# Nanobody substitutions against the S1 domain of exoribonuclease 2

The target is the S1 motif domain of exoribonuclease 2 from Buchnera aphidicola subsp. Baizongia pistaciae.

Target sequence: KNSFNAEIIDVFRSGIRVRSLKNGANIFIPSSFLHNIRNELLCHQDQGIVYINDKKMYSVSDIIQVKLINIRTQTRNLIGKPV

Starting nanobody, numbered sequentially: QVQLVESGGGLVQAGDSLRLSCAASGRTFSNYATGWFRQALGKEREFVAVISGSGDITYYTDSVKGRFTISRDNAKNTVYLQMNSLKPEDTAVYYCARARLPPNQVSTLEDRYDYWGQGTQVTVSS

The two are predicted to dock like this:
């Protein structure tokens, strides 16, 4: 109920954008929710790949479980985190 | 060295069912997603279905939704593809593949998959 499957559609330096497979909503996951140690994390926008300790951990077209985080933001975007 | 062996393919009539199995040799790893891909004669290989290491995520290409069901038996290190209501368009060599991914993650891109079986032929006649 609180989590759903979502497809990774974009990788940015600040995090990833996913699309909910339940309702099509776009959800942003900040890079800090992908890994808690900044210098171990590389969000490679051109490749569409997130590396953690030089290992490919997330990629465009991966499907992950996501939990929606109801956090107010200046952009009014939906914010989530992986489960 | 992980080896994947598909079985269960064959020649059937439209409307029939088949169950494919993908057995992995070696030690079982919970951090593998398993996918099925298929390649019809003269076409590029395409995604069919995938299941996560935990079993909590399954995903299907649109043309098989409602007809195919992917499942896993971790004790046997085996993934199954139950194919119901088969159509001539399902005729293809079916490959299973595994990717080292977190237990709650899958991918539809074949480039994500490091281990591949040799394939099993499924032929559906009218």
């Amino acid at each position: 109920k609180n989590s759903f499957n979502a497809e990774i559609i974009d990788v940015f330096r600040s995090g990833i954008r996913v699309r909910s497979l339940k309702n099509g909503a776009n959800i942003f996951i900040p890079s800090s929710f992908l890994h808690n140690i900044r210098n171990e994390l590389l969000c490679h926008q051109d490749q569409g790949i997130v590396y953690i300790n030089d290992k490919k951990m997330y990629s465009v077209s991966d499907i992950i479980q996501v939990k929606l985080i109801n956090i107010r933001t200046q952009t009014r975007n939906l914010i989530g985190k992986p489960v | 060295q992980v080896q994947l062996v598909e079985s269960g393919g064959g020649l059937v009539q439209a409307g029939d069912s088949l169950r494919l199995s993908c057995a992995a040799s070696g030690r079982t790893f919970s951090n593998y997603a398993t996918g099925w891909f298929r390649q019809a004669l003269g076409k590029e290989r395409e995604f069919v279905a995938v299941i996560s290491g935990s079993g909590d995520i399954t995903y299907y290409t649109d043309s098989v939704k409602g007809r195919f069901t992917i499942s896993r038996d971790n004790a046997k290190n085996t993934v199954y593809l139950q194919m119901n209501s088969l159509k001539p368009e399902d005729t293809a060599v079916y490959y299973c593949a595994r990717a080292r991914l977190p237990p709650n993650q899958v991918s539809t891109l074949e480039d994500r998959y490091d281990y591949w079986g040799q394939g099993t032929q499924v032929t559906v006649s009218s």

All structures and effects described here are computed from a modelled interface rather than measured.

## CDR3 and the target's strand residues

What does V106R/S107A do to the starting design, the first incumbent? Binder V106 lies against target I63 and shares a backbone hydrogen bond with it, while binder S107 rests on target D62.

Prediction: The variant ranks far lower and has no reliable pose. A long, charged arginine probably suits the hydrophobic I63 poorly, though the loss of the serine hydroxyl may also count.

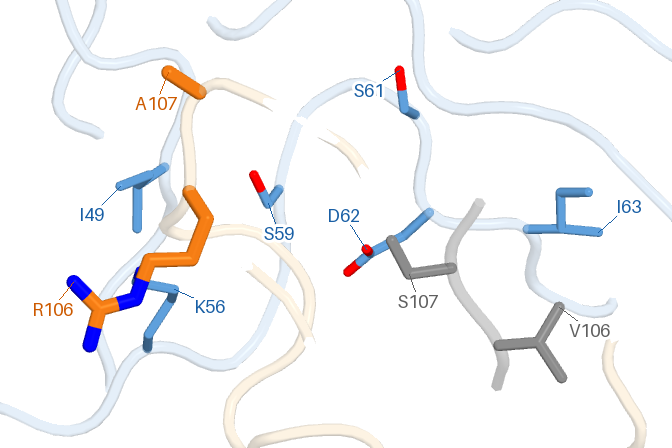
V106R/S107A overlaid on the incumbent's pose near target D62 and I63, with old side chains gray, new ones orange and target residues blue. The close-ups each come from a single predicted structure, whose polar contacts are dashed; the text goes by what most predictions agree on, which may be fewer bonds.

How does N104F/R112Y fare? Binder N104 only brushes target I63, I64, Q65 and V83. Binder R112 lies against target K56 and forms a salt bridge with target D62.

Prediction: It scores far below the incumbent, and its placement is uncertain. Tyrosine cannot supply the positive charge that pairs with D62, a likely cost that cannot be separated from the added bulk at 104.

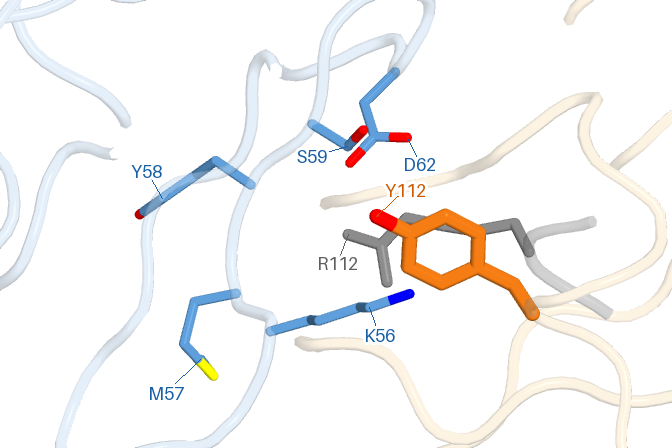
R112Y beside target K56, M57 and D62.

What follows from Q105F/T108F? Binder Q105 hydrogen-bonds to target D62 and the backbone of target M57, and fits against target Y58 and I64. Binder T108 grazes target S61 and I63.

Prediction: This is a much poorer predicted binder, with no dependable pose. Phenylalanine can make neither of the glutamine's side-chain hydrogen bonds, and two new rings may crowd the loop.

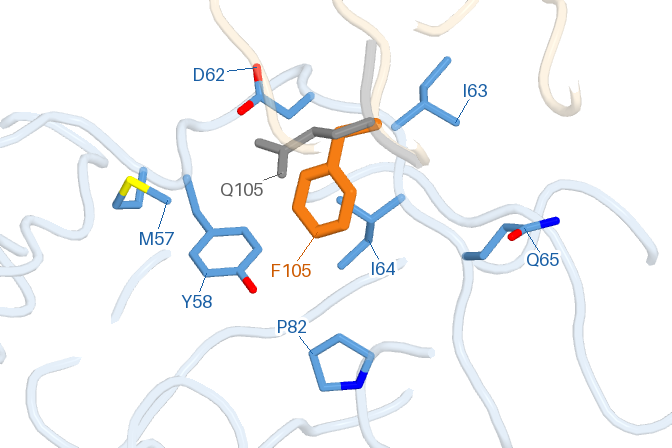
Q105F overlaid on the incumbent's pose near target M57, Y58, D62 and I64.

## CDR2 alongside CDR3

How does I57Y/Y59V/L109G compare? In CDR2, binder I57 contacts target N5, I63, I64 and Q65, and binder Y59 covers target L21 and I63. In CDR3, L109 leans on target S61.

Prediction: The variant ranks lower. Binder Y57 hydrogen-bonds to target N5 and still meets I63, but loses I64 and Q65. Binder V59 reaches only I63, and G109 hardly meets S61. Binder S107 and T108 gain hydrogen bonds to the S61 backbone, while R112 leaves target K56. The lost packing seems to outweigh the new polar contacts.

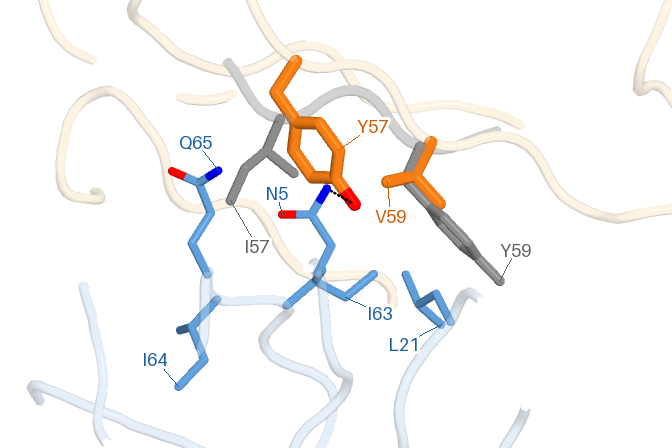
I57Y/Y59V beside target N5, L21 and I63.

What happens with D56T/P102K/V106P? Binder D56 skims target Q65, binder P102 skims target M57, and binder V106 makes the backbone hydrogen bond with target I63.

Prediction: It ranks far below the incumbent and finds no convincing position. Proline lacks a backbone NH and restricts the chain's shape, so it plausibly disrupts the pairing with I63, although the other substitutions may contribute.

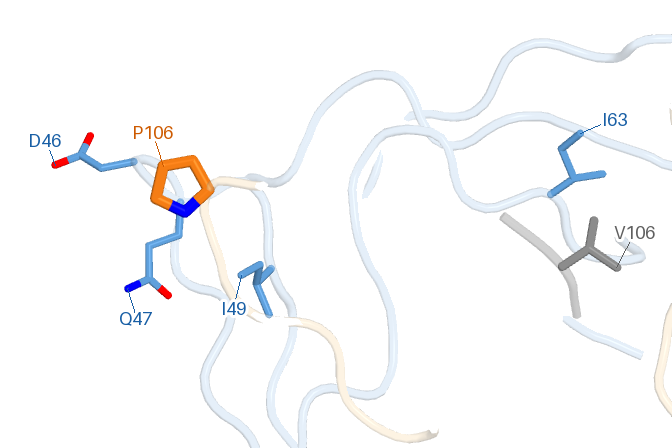
V106P overlaid on the incumbent's pose near target I49 and I63.

Where does I57S/Q105K rank? Binder I57 sits against target N5 and I63 to Q65, while binder Q105 links target D62 to the target M57 backbone.

Prediction: Far lower, with the pose unresolved. Lysine might seem a match for acidic D62, but it only donates hydrogen bonds, whereas the glutamine amide can also accept them. Serine gives up hydrophobic surface too, so either change could be responsible.

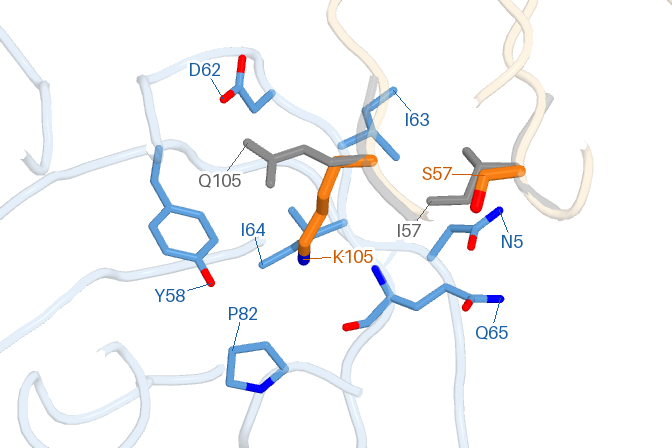
I57S/Q105K overlaid on the incumbent's pose near target N5, D62 and I64.

## The two flanks of CDR3

What is the effect of R100D/N104L/L109W? Binder R100 has no consistent target contact, N104 lightly touches target I63 to Q65 and V83, and L109 rests on target S61.

Prediction: The variant scores above the incumbent and replaces it, carrying all three substitutions forward. Binder D100 grazes target K55, L104 keeps the same light contacts, and W109 settles against target S59. Binder T108 gains a backbone hydrogen bond with target S61, while I57 loses its packing on target I63 and Q65. An acid may suit the nearby lysine better than arginine does, and the backbone pairing may help, but no substitution is isolated.

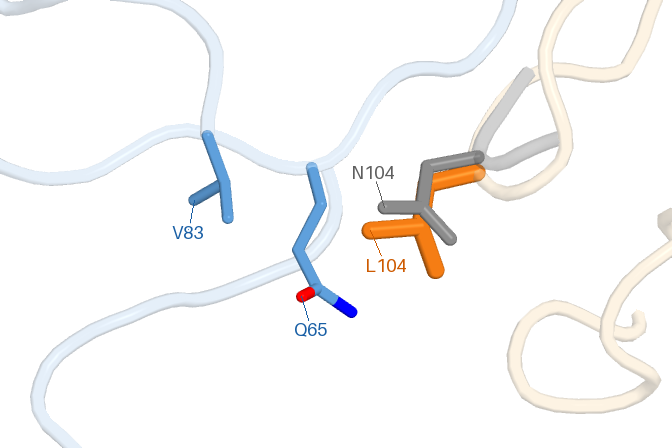
N104L beside target Q65 and V83.

What comes of L104S/Q105L/W109G? Binder L104 is in light contact around target Q65 and V83, Q105 bonds to target M57 and D62, and W109 lies on target S59.

Prediction: The result is a far poorer predicted binder with no trustworthy pose. Leucine is close to glutamine in size but lacks its polar tip. Losing those hydrogen bonds is a plausible cause, confounded by the two smaller side chains.

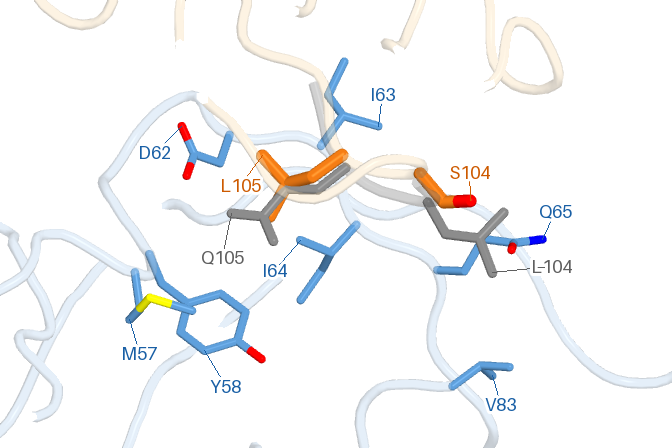
L104S/Q105L beside target M57, D62, Q65 and V83.

## The faces of CDR2 and CDR3

How does G55V/Q105F fare? Binder G55 in CDR2 has no lasting target contact. Binder Q105 sits against target Y58 and I64 while bonding to target M57 and D62.

Prediction: It scores far below the incumbent. The nanobody adopts a different pose, in which neither V55 nor F105 holds a steady contact. Both variants containing Q105F fall sharply, suggesting that the amide helps locate the loop, though valine at 55 could also strain CDR2.

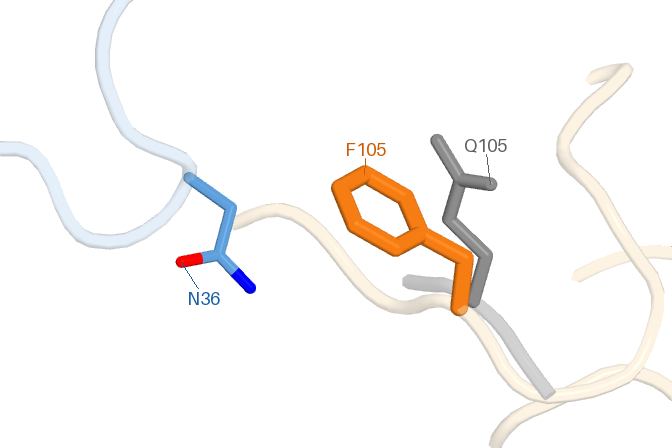
Q105F near target N36, with the incumbent overlaid on the variant's pose.

What does Y59T/V106T do? Binder Y59 spans target L21 and I63, and binder V106 meets the same I63 through both packing and a backbone hydrogen bond.

Prediction: This variant ranks much lower. Binder T59 grazes target I37, and T106 makes a backbone hydrogen bond to target N36, away from the original site. Threonine resembles valine in shape but is more polar, and it is much smaller than tyrosine. Together the changes probably leave I63 poorly covered.

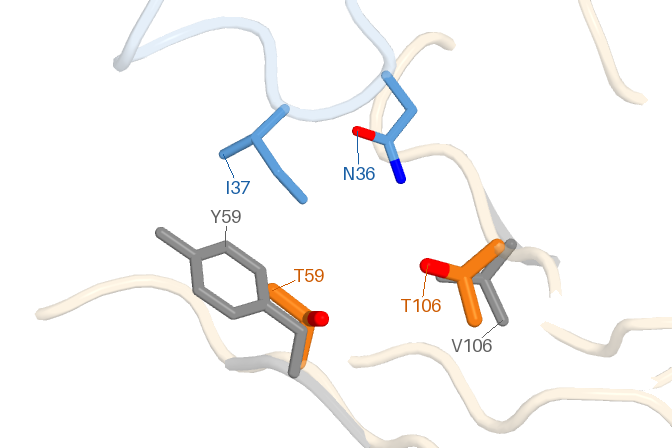
Y59T/V106T near target N36 and I37, with the incumbent overlaid on the variant's pose.

## Around target D62

What results from Y59R/S107E/R112P? Binder Y59 covers target L21 and I63. Binder S107 now hydrogen-bonds to target D62 and the S61 backbone. Binder R112 forms its salt bridge with D62, bonds to the backbones of target K56 and M57, and lies along target K56 and S59.

Prediction: It ranks far lower, and no clear pose emerges. The variant removes a positive partner of D62, adds a negative neighbor and puts a charge over a hydrophobic patch. Any of these could be costly.

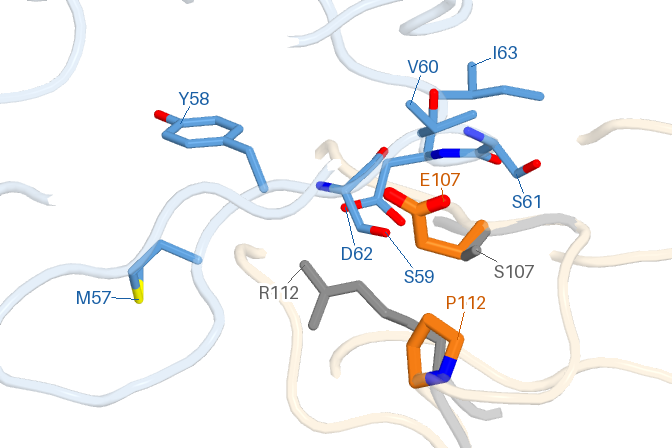
S107E/R112P overlaid on the incumbent's pose near target M57, S61 and D62.

How does L104I/S107D compare? Binder L104 brushes target I63 to Q65 and V83, while binder S107 bonds to target S61 and D62.

Prediction: The variant scores well below the incumbent and cannot be placed reliably. Leucine to isoleucine is the milder change, so suspicion falls on the aspartate, which would be expected to repel D62 where serine can donate a hydrogen bond.

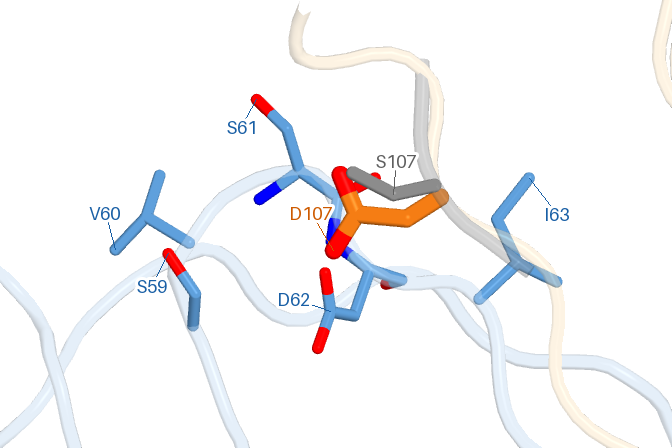
S107D overlaid on the incumbent's pose near target S61 and D62.

## CDR1 and the ends of CDR3

What is the effect of N31T/P102R? Neither binder N31 in CDR1 nor binder P102 in CDR3 holds a steady target contact in the incumbent.

Prediction: This is a better predicted binder, and it becomes the incumbent with both substitutions. Binder R102 lies along target M57 and Y58 and hydrogen-bonds to the target V83 backbone, while T31 makes no steady contact. Binder L104 now packs against V83, and R112 loses target S59. Arginine's reach and polar tip offer the likeliest explanation, although an indirect effect of T31 remains possible.

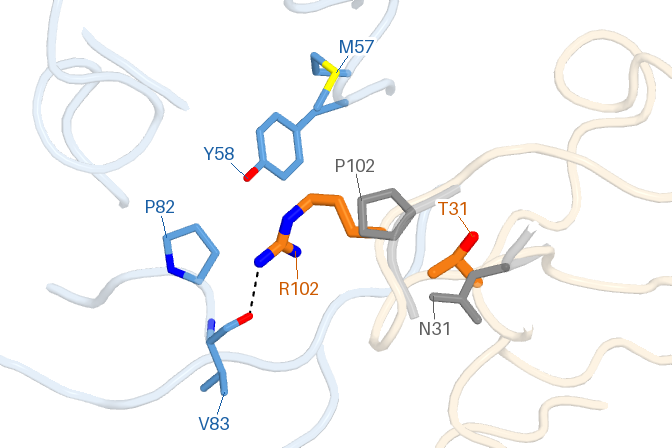
N31T/P102R, with target M57, Y58 and V83.

Where does A99G/D111G rank? Binder A99 and D111 sit toward opposite ends of CDR3, and neither consistently touches the target.

Prediction: It ranks higher, so both glycines pass into the new incumbent. Binder G99 still has no steady contact, and G111 only skims target K56. Binder R112 regains target S59 as W109 loses it. These small shifts do not explain the gain, though glycine may let the loop settle more easily.

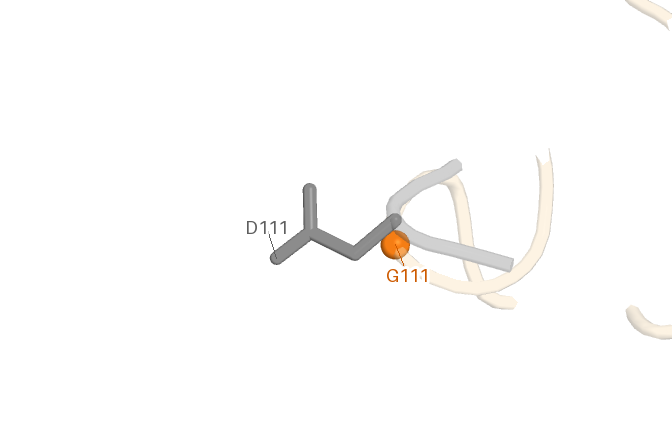
D111G, with no target residue close enough to be drawn.

## The target N5, L21 and I63 patch and the neighboring strand

What happens with I57L/S107F? Binder I57 now rests only on target N5, and binder S107 sits against target D62 and hydrogen-bonds to it.

Prediction: The variant is a much poorer predicted binder, with its pose in doubt. Phenylalanine replaces a small hydrogen-bond donor with a large nonpolar ring beside a charged group. That is a likely mismatch, but leucine's share is unknown.

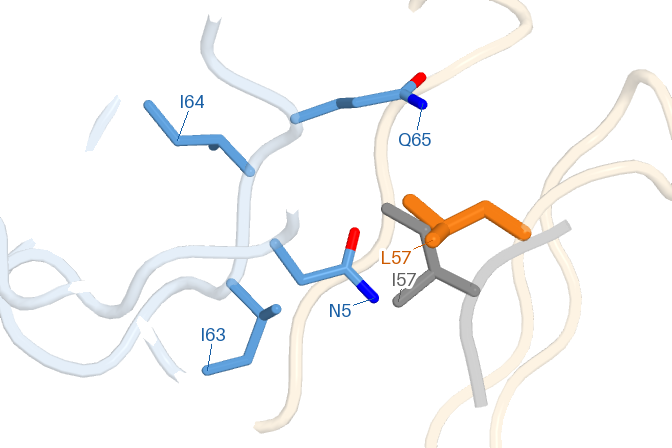
I57L beside target N5, I63, I64 and Q65.

What does Y59F/G111S do? Binder Y59 contacts target L21 and I63, and binder G111 lightly touches target K56.

Prediction: Small as these changes are, the variant scores far below the incumbent. Binder F59 keeps L21 but loses I63, and S111 has no steady contact. Binder T108 loses its backbone hydrogen bond with target S61, and R112 loses its bond to the target M57 backbone. Serine may disturb a loop shape that glycine allows, or the tyrosine hydroxyl may matter.

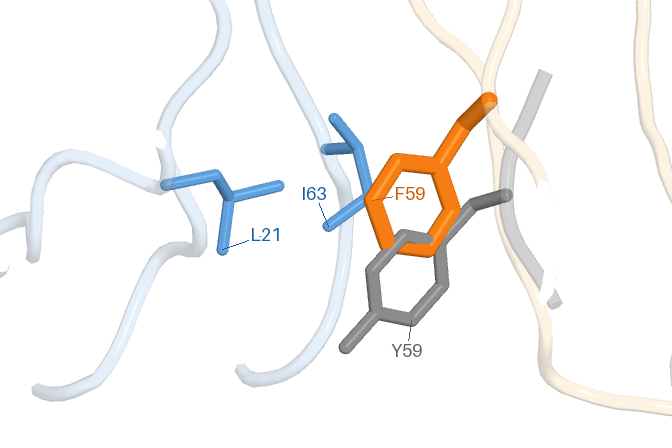
Y59F beside target L21 and I63.

How does L104Q/S107D fare? Binder L104 now packs against target Q65, while binder S107 hydrogen-bonds to target D62.

Prediction: It ranks far lower and yields no dependable pose. S107D has now accompanied a steep drop with both a nonpolar and a polar substitution at 104. This strengthens the case for repulsion from D62 without proving it.

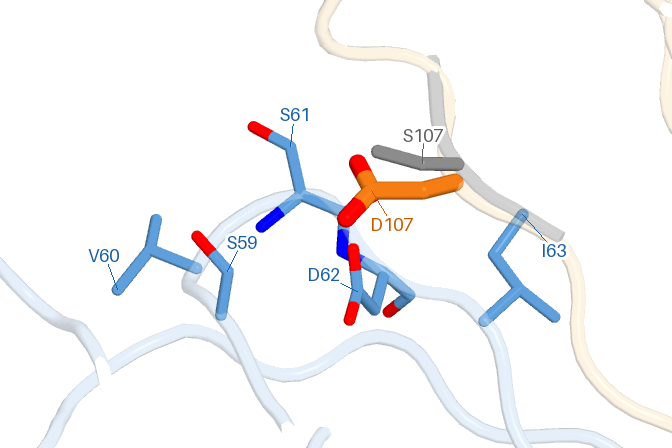
S107D overlaid on the incumbent's pose near target S59, S61 and D62.

What follows from I57L/R112T? Binder I57 touches target N5. Binder R112 lies on target S59, bonds to the target M57 backbone and forms the salt bridge with target D62.

Prediction: The variant scores far below the incumbent. Binder L57 extends its packing from target N5 to I63 and I64, but T112 only grazes D62. Since leucine adds contacts, the likelier cause is the short, neutral threonine, which replaces neither arginine's reach nor its charge.

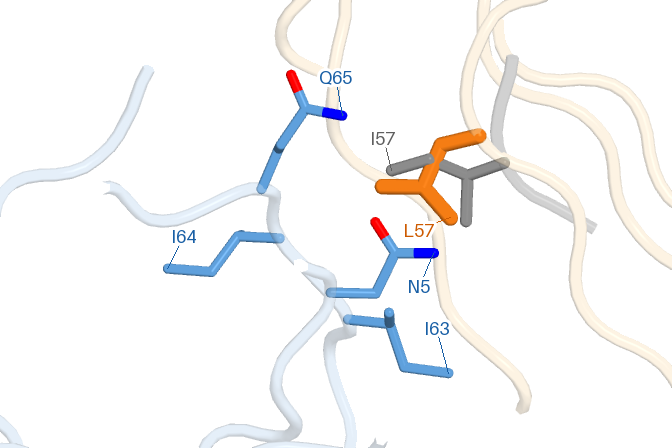
I57L against target N5, I63 and I64.

How does Y59L/Q105A/V106I compare? Binder Y59 covers target L21 and I63, Q105 bonds to target M57 and D62 while resting on target I64, and V106 pairs with I63.

Prediction: It is a far poorer predicted binder. Binder I106 preserves both the backbone hydrogen bond and the packing with I63, but L59 only brushes I63, and A105 only brushes I63 and I64. Binder S107 trades target D62 for a hydrogen bond to target S61, I57 moves from target N5 to Q65, and W109 meets S61. The losses at 59 and 105 are the more probable causes.

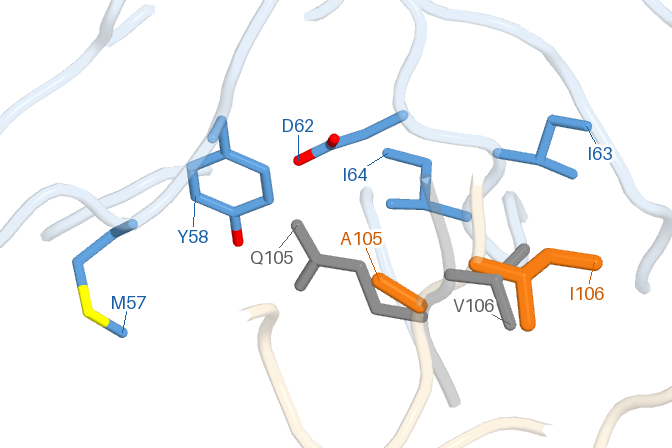
Q105A/V106I beside target M57, D62, I63 and I64.

## The whole interface

The best design carries N31T/A99G/R100D/P102R/N104L/L109W/D111G. It ranks far higher than the starting nanobody, and its interface is predicted with confidence.

Final sequence: QVQLVESGGGLVQAGDSLRLSCAASGRTFSTYATGWFRQALGKEREFVAVISGSGDITYYTDSVKGRFTISRDNAKNTVYLQMNSLKPEDTAVYYCARGDLRPLQVSTWEGRYDYWGQGTQVTVSS

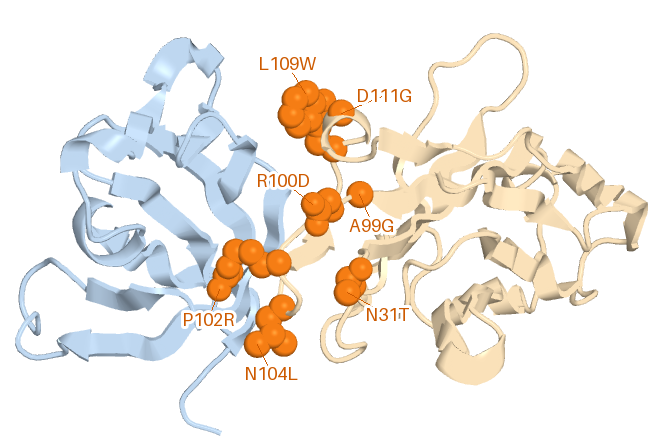
The final complex, with the target pale blue, the binder pale orange and side chains that differ from the start shown as orange spheres.

The predictions favor a CDR3 that pairs its backbone with target S61 and I63 through binder T108 and V106, with a compact hydrophobic side chain at 106. Around target D62 they favor an amide at binder 105, a small hydroxyl at 107 and a long positive side chain at 112. Binder Q105 and R112 also bond to the target M57 backbone. In CDR2, they favor keeping Y59 over target L21 and I63, and I57 against target N5.

The predicted gains come from changes outside this core: R102 reaching target M57, Y58 and V83, L104 beside target Q65, and glycines at binder 99 and 111. Binder T31, D100 and W109 accompany gains but have no firm contact in the final model.

The predictions disfavor acidic or bulky residues at binder 107, charge or proline at 106, smaller side chains at 59, and giving up Q105 or R112. Every variant combines substitutions, so these preferences are inferred from recurring patterns and modelled contacts.